User: The target is an acyl-CoA thioesterase from an unclassified Sphingobium, possibly just one domain of it, and the starting design is a 70-residue minibinder.

Target: MPFETITKVRFAHIDGASIVFYPRYFEMLNAAVEDWFALELGVDFRSMHTDRGLGVPTVQLSAEFIAPSTLGEDLTISLTPERVGRSSCTYSAVFAATGQDRLRATGTLVCMNLETQTSEPWPEDIRARMVGVLVPDM

Starting design: SRLRVYRIRIRPRGPGEITLIFRDPDLRLLSREVVDDVVRVRLRYADGRIETLEFDRSEYPDVEVERLDQ

Computed backbone of the complex, before any changes:
């Protein structure tokens, strides 16, 4: 099952045409990824940084803008992990409202040692949780 | 396909790459220009709306715009 969160489109998100300004989608997406770690994987980003010395940067992001989002709409953000590598995780995301996709994205996260600034394998506990939430092939 | 497709590829400082894809039946690239170290890309949609995307080169040193629907 995908991880889902809801974000309301607010004045801070829109431009002069009353539609969501594109960088705000990426801020929402980053927040959704943090929430996924905290709420579904049980490991928030603060503990990753301060307790484990690890970061989870995005190294690849592709986004397709399908339809505009407007003030007051509730965007459902659905995250689906697609593949878990030794040091990476690829996921897809969909922003939707009123039964219509607004943005589709694919991202790749990496496990990064903050001291060396190089990738390293996911800790076993985190990797196991990621694998446990992968959607099986249909 | 009747959709016009533009891809904007953006490299932040450090490792990584961001790819933005815009689709529309009549999407047009109006301009890509650099003003005061900001890359500004303007796209016009079929309904006449113009979207302006800005990338500060201090944070995003590489910004490429490419038409993909050909």
């Amino acid at each position: 099952m995908p991880f889902e969160t809801i974000t309301k489109v607010r004045f801070a998100h829109i431009d002069g045409a009353s539609i969501v300004f594109y960088p705000r989608y990426f801020e929402m997406l980053n927040a959704a990824v943090e929430d996924w770690f905290a709420l579904e994987l049980g490991v928030d980003f603060r503990s990753m940084h301060t307790d484990r010395g690890l970061g989870v940067p995005t190294v690849q992001l592709s986004a397709e803008f399908i339809a505009p989002s407007t003030l007051g709409e509730d965007l459902t953000i659905s995250l689906t992990p697609e593949r878990v590598g030794r040091s990476s995780c690829t996921y897809s995301a969909v922003f939707a409202a009123t039964g219509q996709d607004r943005l589709r994205a694919t991202g790749t996260l990496v496990c990064m040692n903050l001291e060396t600034q190089t990738s390293e394998p996911w800790p076993e506990d985190i990797r196991a949780r990621m694998v446990g939430v992968l959607v099986p092939d249909m | 396909s009747r959709l016009r497709v533009y891809r904007i590829r953006i490299r932040p400082r450090g490792p990584g790459e961001i790819t933005l894809i815009f689709r529309d039946p009549d999407l047009r690239l109006l301009s890509r220009e650099v003003v005061d170290d900001v890359v500004r890309v303007r796209l016009r949609y079929a309904d006449g709306r113009i979207e302006t995307l800005e990338f500060d080169r201090s944070e995003y040193p590489d910004v490429e715009v490419e038409r993909l629907d050909q």

What does the site look like?

Expert: It includes a target strand from V59 to F65, the helix residues Y22 and F26, nearby loops carrying I19, F21 and I66, and R104 on another strand. Every structure and outcome here is computed, with no measurement behind it.

User: What happens with F22→D and L53→T together?

Expert: These sit on binder strands 2 and 5, and their original contacts are unknown because the starting design has no reliable pose. The mutant is inferior by the score and is dropped. Its pose is also uncertain, and neither swap can be singled out.

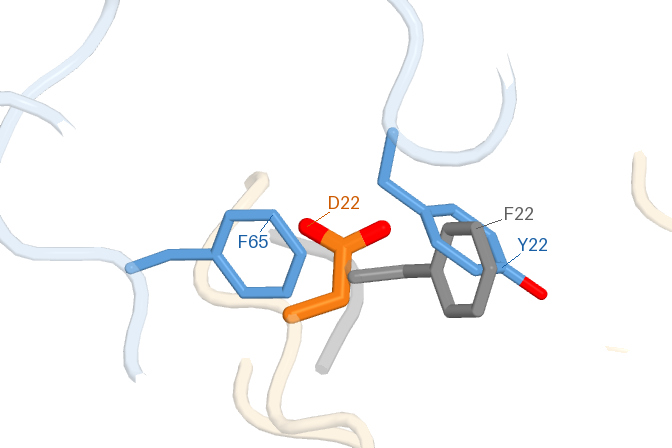
Binder F22→D near target Y22 and F65, with the old binder laid onto the new pose (old side chain gray, new one orange, target residues blue). These views use one predicted model apiece and draw its polar contacts as dashes; the discussion ignores those that don't recur across predictions.

User: And L53→M alone?

Expert: L53 still has no known partner. Predicted binding is about the same and the placement stays unsettled, so the starting design remains.

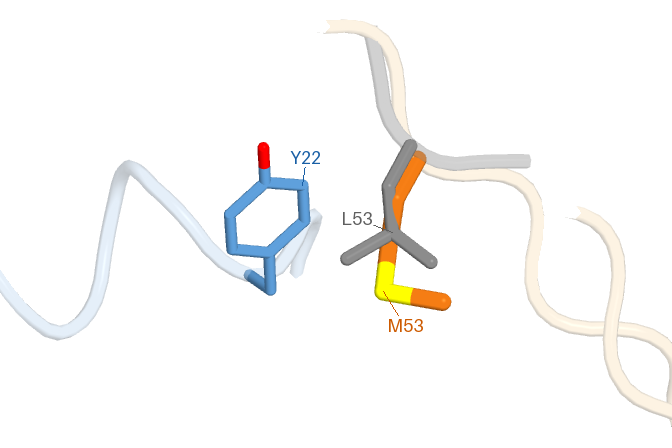
Binder L53→M with target Y22.

User: What about F22→E?

Expert: Again, F22's contacts are unknown. The mutant comes out behind in the prediction and is set aside, with no dependable pose to explain why.

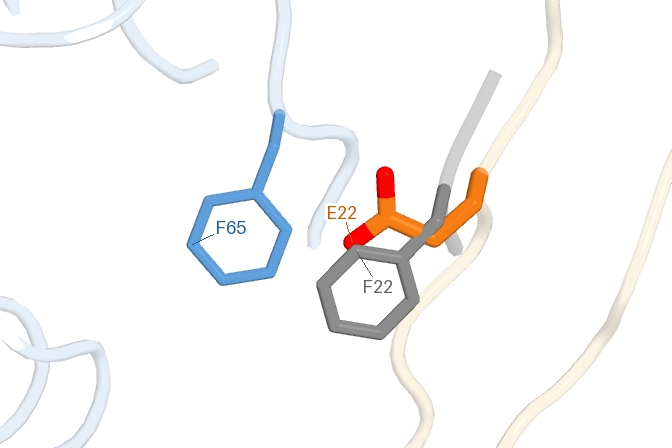
Binder F22→E with target F65.

User: What does I18→L do?

Expert: I18 is on binder strand 2, with no contacts that can be assigned. The swap is a large predicted gain and gives the best design so far. The binder now has a defined pose, with L18 against target F26 and L61. Leucine branches farther from the backbone than isoleucine, which may fit this hydrophobic patch better.

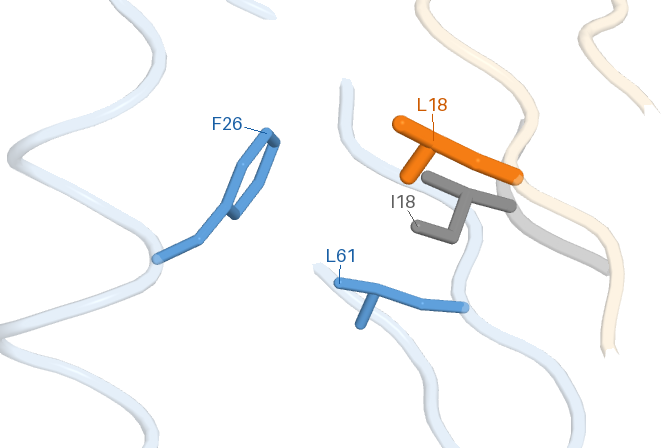
Binder I18→L with target F26 and L61.

User: And L53→M on that design?

Expert: Here L53 rests against target Y22. Predicted binding is stronger, and the swap is kept. M53 touches the same ring, perhaps fitting it better with its flexible chain. The earlier neutral result suggests that this refinement only counts once the binder is seated.

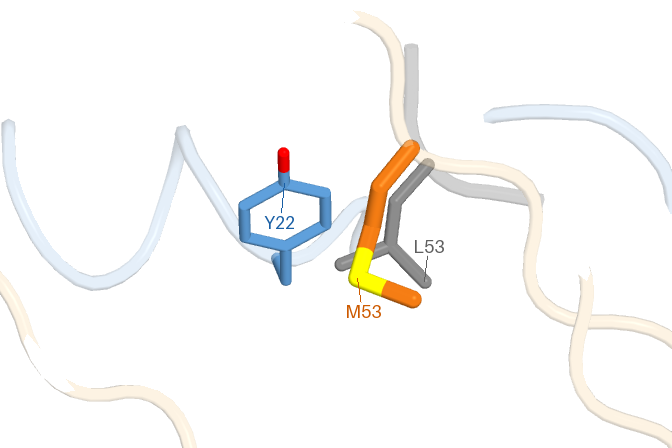
Binder L53→M beside target Y22.

User: How does I10→A fare?

Expert: I10, on binder strand 1, has no consistent target contact. The mutant is far inferior by the score and is discarded. A10 makes no contact either, so the larger side chain may be needed to support the binder's own fold.

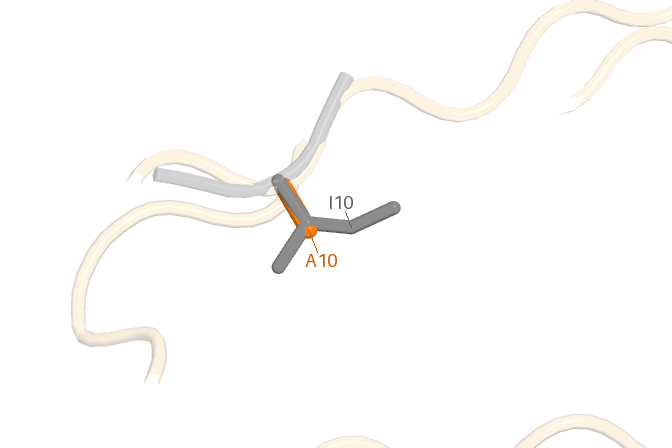
Binder I10→A, with no target residue close enough to draw.

User: What about L20→V with R23→Q?

Expert: Both are on binder strand 2. L20 nestles against target Y22, F26 and F65. R23 touches target E64 and I66 and forms a salt bridge with E64, though it also lies near the like-charged R104. The pair is predicted to weaken binding greatly and is rejected. The pose becomes uncertain, possibly because valine has less reach, because glutamine lacks the charge, or both.

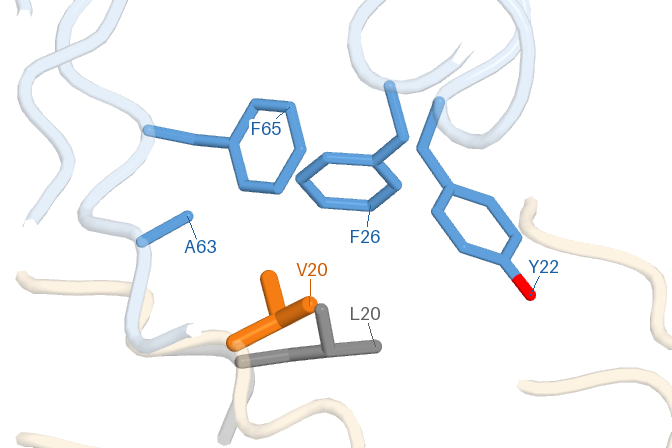
Binder L20→V with target Y22, F26, A63 and F65.

User: And P15→F?

Expert: P15 sits in a binder loop without a lasting target contact. The swap is a predicted loss, so proline stays. F15 does reach target V59, but that contact may not repay the loss of proline's hold on the loop shape.

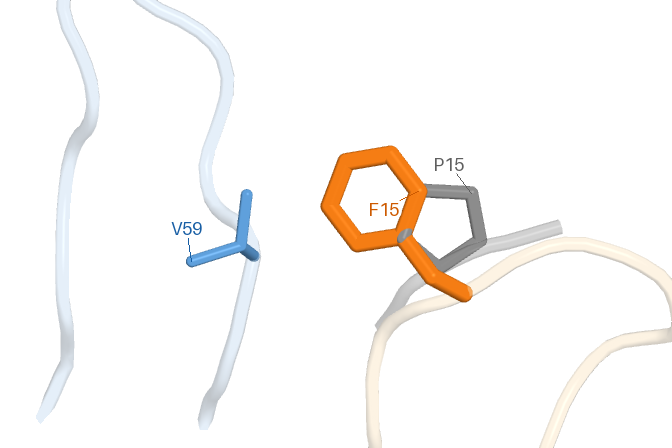
Binder P15→F with target V59.

User: What does P25→G do?

Expert: P25 is another binder loop residue with no regular target partner. Predicted binding is much weaker, and this proline stays too. G25 gains no contact, and its flexibility may loosen the loop following strand 2.

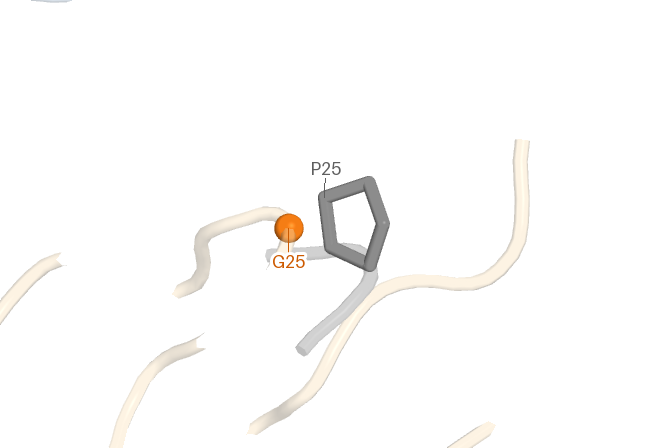
Binder P25→G, with no target residue in drawing range.

User: How about D47→S?

Expert: D47, also in a binder loop, has no stable contact with the target. The mutant is superior by the score and becomes the best design so far. S47 has none either, so the contacts don't explain the gain.

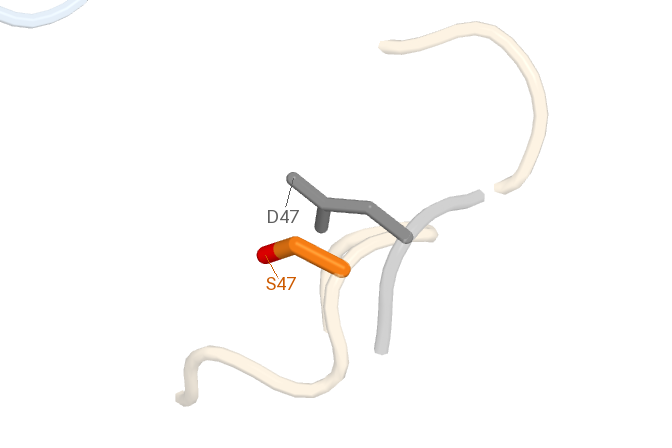
Binder D47→S, with no target residue near enough to show.

User: And F22→R?

Expert: Binder F22 now lies against target F65. The mutant comes out far behind in the prediction and is dropped. It has no trustworthy pose, probably because a charged side chain suits this aromatic surface poorly.

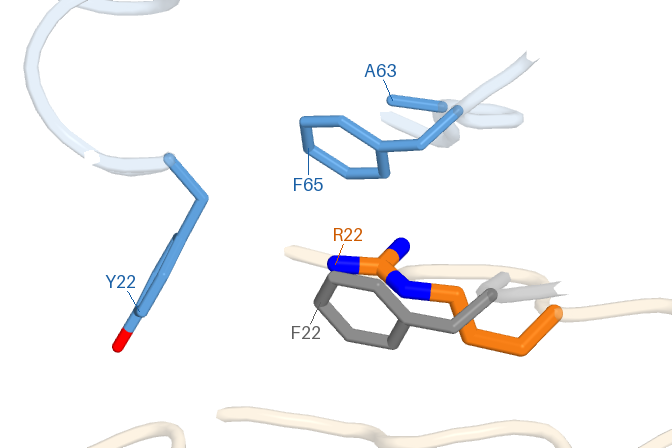
Binder F22→R with target Y22, A63 and F65.

User: What if F22→R comes with E54→D?

Expert: F22 contacts target F65, while E54, on binder strand 5, has no persistent partner on the target. This is a large predicted loss, and neither swap is kept. The pose is again unresolved. F22→R does that alone, so little can be said about D54.

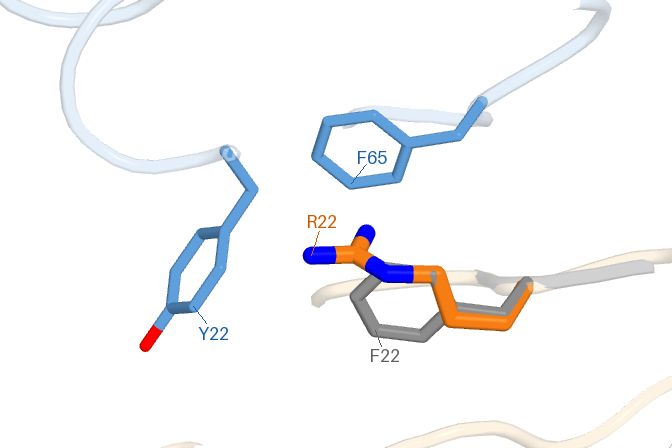
Binder F22→R near target Y22 and F65, with the mutant laid onto the earlier design's pose.

User: What about R57→E?

Expert: R57 is in a binder loop and doesn't consistently touch the target. Predicted binding is essentially unchanged, and the swap is not adopted. E57 also lacks a partner, which may be why reversing the charge matters little.

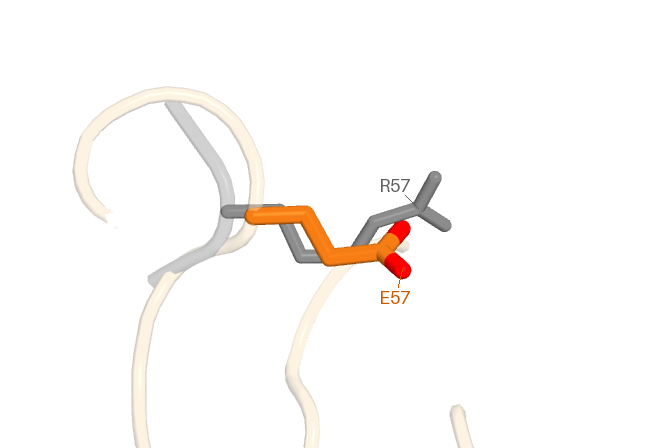
Binder R57→E, with no target residue close enough to draw.

User: And R32→F?

Expert: R32, on binder strand 3, makes no sustained target contact. The swap is predicted to weaken binding, so arginine stays. F32 finds no partner either, leaving the loss unexplained by contacts.

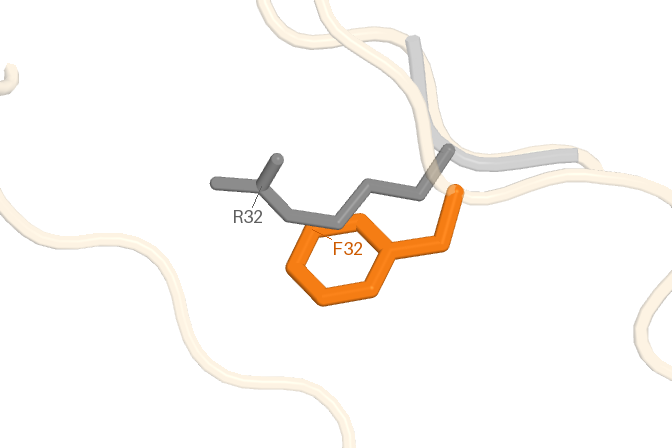
Binder R32→F, with no target residue in drawing range.

User: How does F22→Y fare?

Expert: The binder's phenylalanine leans on target F65. The mutant is far inferior by the score and is set aside. The tyrosine still meets F65, but binder R23 loses its contact with target I66. The added hydroxyl may be hard to accommodate, shifting this end of the strand.

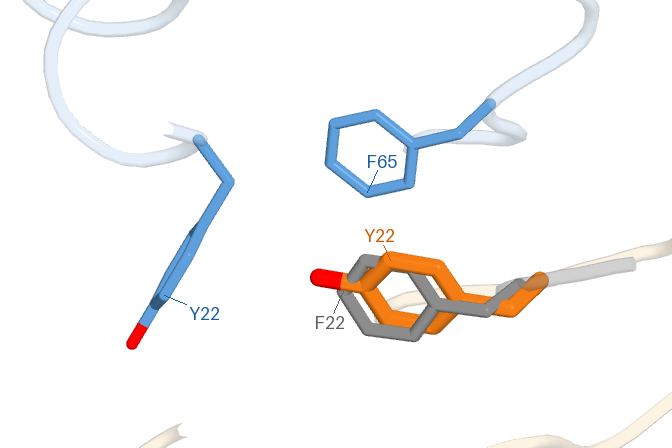
Binder F22→Y with target Y22 and F65.

User: What about F22→W with E54→K?

Expert: Beforehand, F22 touches target F65 and E54 has no steady partner. The mutant comes out ahead in the prediction and becomes the best design so far. W22 contacts both target Y22 and F65, K54 only grazes Y22, and binder R49 loses its contact with target I19. The broader ring plausibly covers more aromatic surface, but neither swap appears alone, so the credit can't be divided.

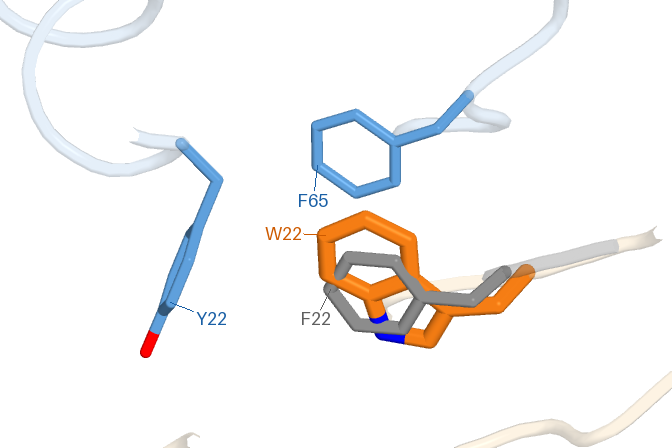
Binder F22→W with target Y22 and F65.

User: And L18→K with M53→I?

Expert: Binder L18 sits against target F26 and L61, and M53 against target Y22. Predicted binding is much weaker, and both swaps are rejected. K18 loses F26 and just brushes L61, while I53 still touches Y22. Elsewhere, binder R7 gains a salt bridge with target E64, binder E17 contacts target Q60, and binder R23 gains a backbone hydrogen bond with target F65. These evidently don't compensate. A charge on the hydrophobic patch is a likely cause, though I53 may contribute.

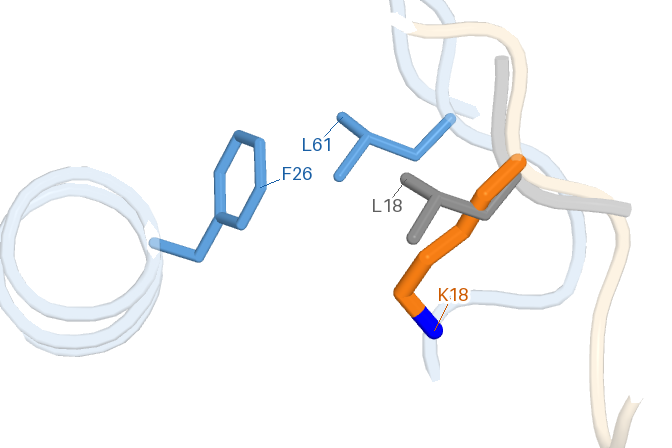
Binder L18→K with target F26 and L61.

User: Which design is best overall?

Expert: The one carrying I18→L, F22→W, D47→S, L53→M and E54→K. Its predicted binding is far stronger than the starting design's, and its interface is modelled with confidence.

Final design: SRLRVYRIRIRPRGPGELTLIWRDPDLRLLSREVVDDVVRVRLRYASGRIETMKFDRSEYPDVEVERLDQ

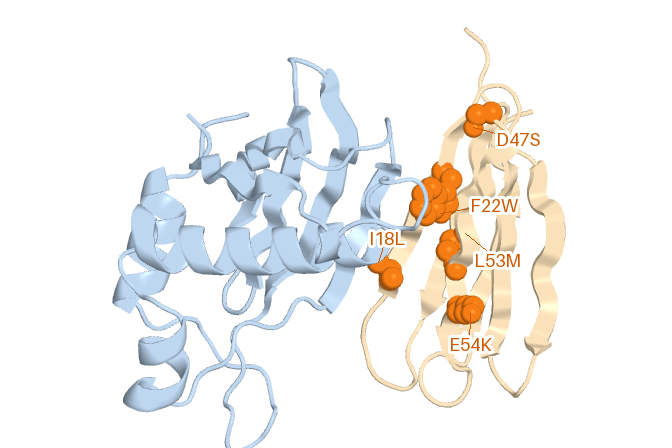
The whole final complex, with the target pale blue, the binder pale orange and side chains that differ from the start as orange spheres.

User: What does this target want from a binder?

Expert: The predictions favor a strand that pairs with the target's own. Binder E17, T19 and I21 make backbone hydrogen bonds along target V59, L61, A63 and F65, with the T19 and I21 side chains resting on target S62 and E64.

Between and beside them, hydrophobic side chains cover the target's aromatic patch. The favored set is leucine at 18 for F26 and L61, leucine at 20 for Y22, F26 and F65, tryptophan at 22 (judged only alongside K54) for Y22 and F65, and methionine at 53 for Y22. Binder R23 supplies a positive charge for target E64, though its separate value is untested.

The predictions disfavor charged residues or tyrosine at binder position 22, isoleucine at 18, and the pairs K18 with I53 and V20 with Q23. They also favor keeping binder I10, P15, P25 and R32, even though none steadily touches the target.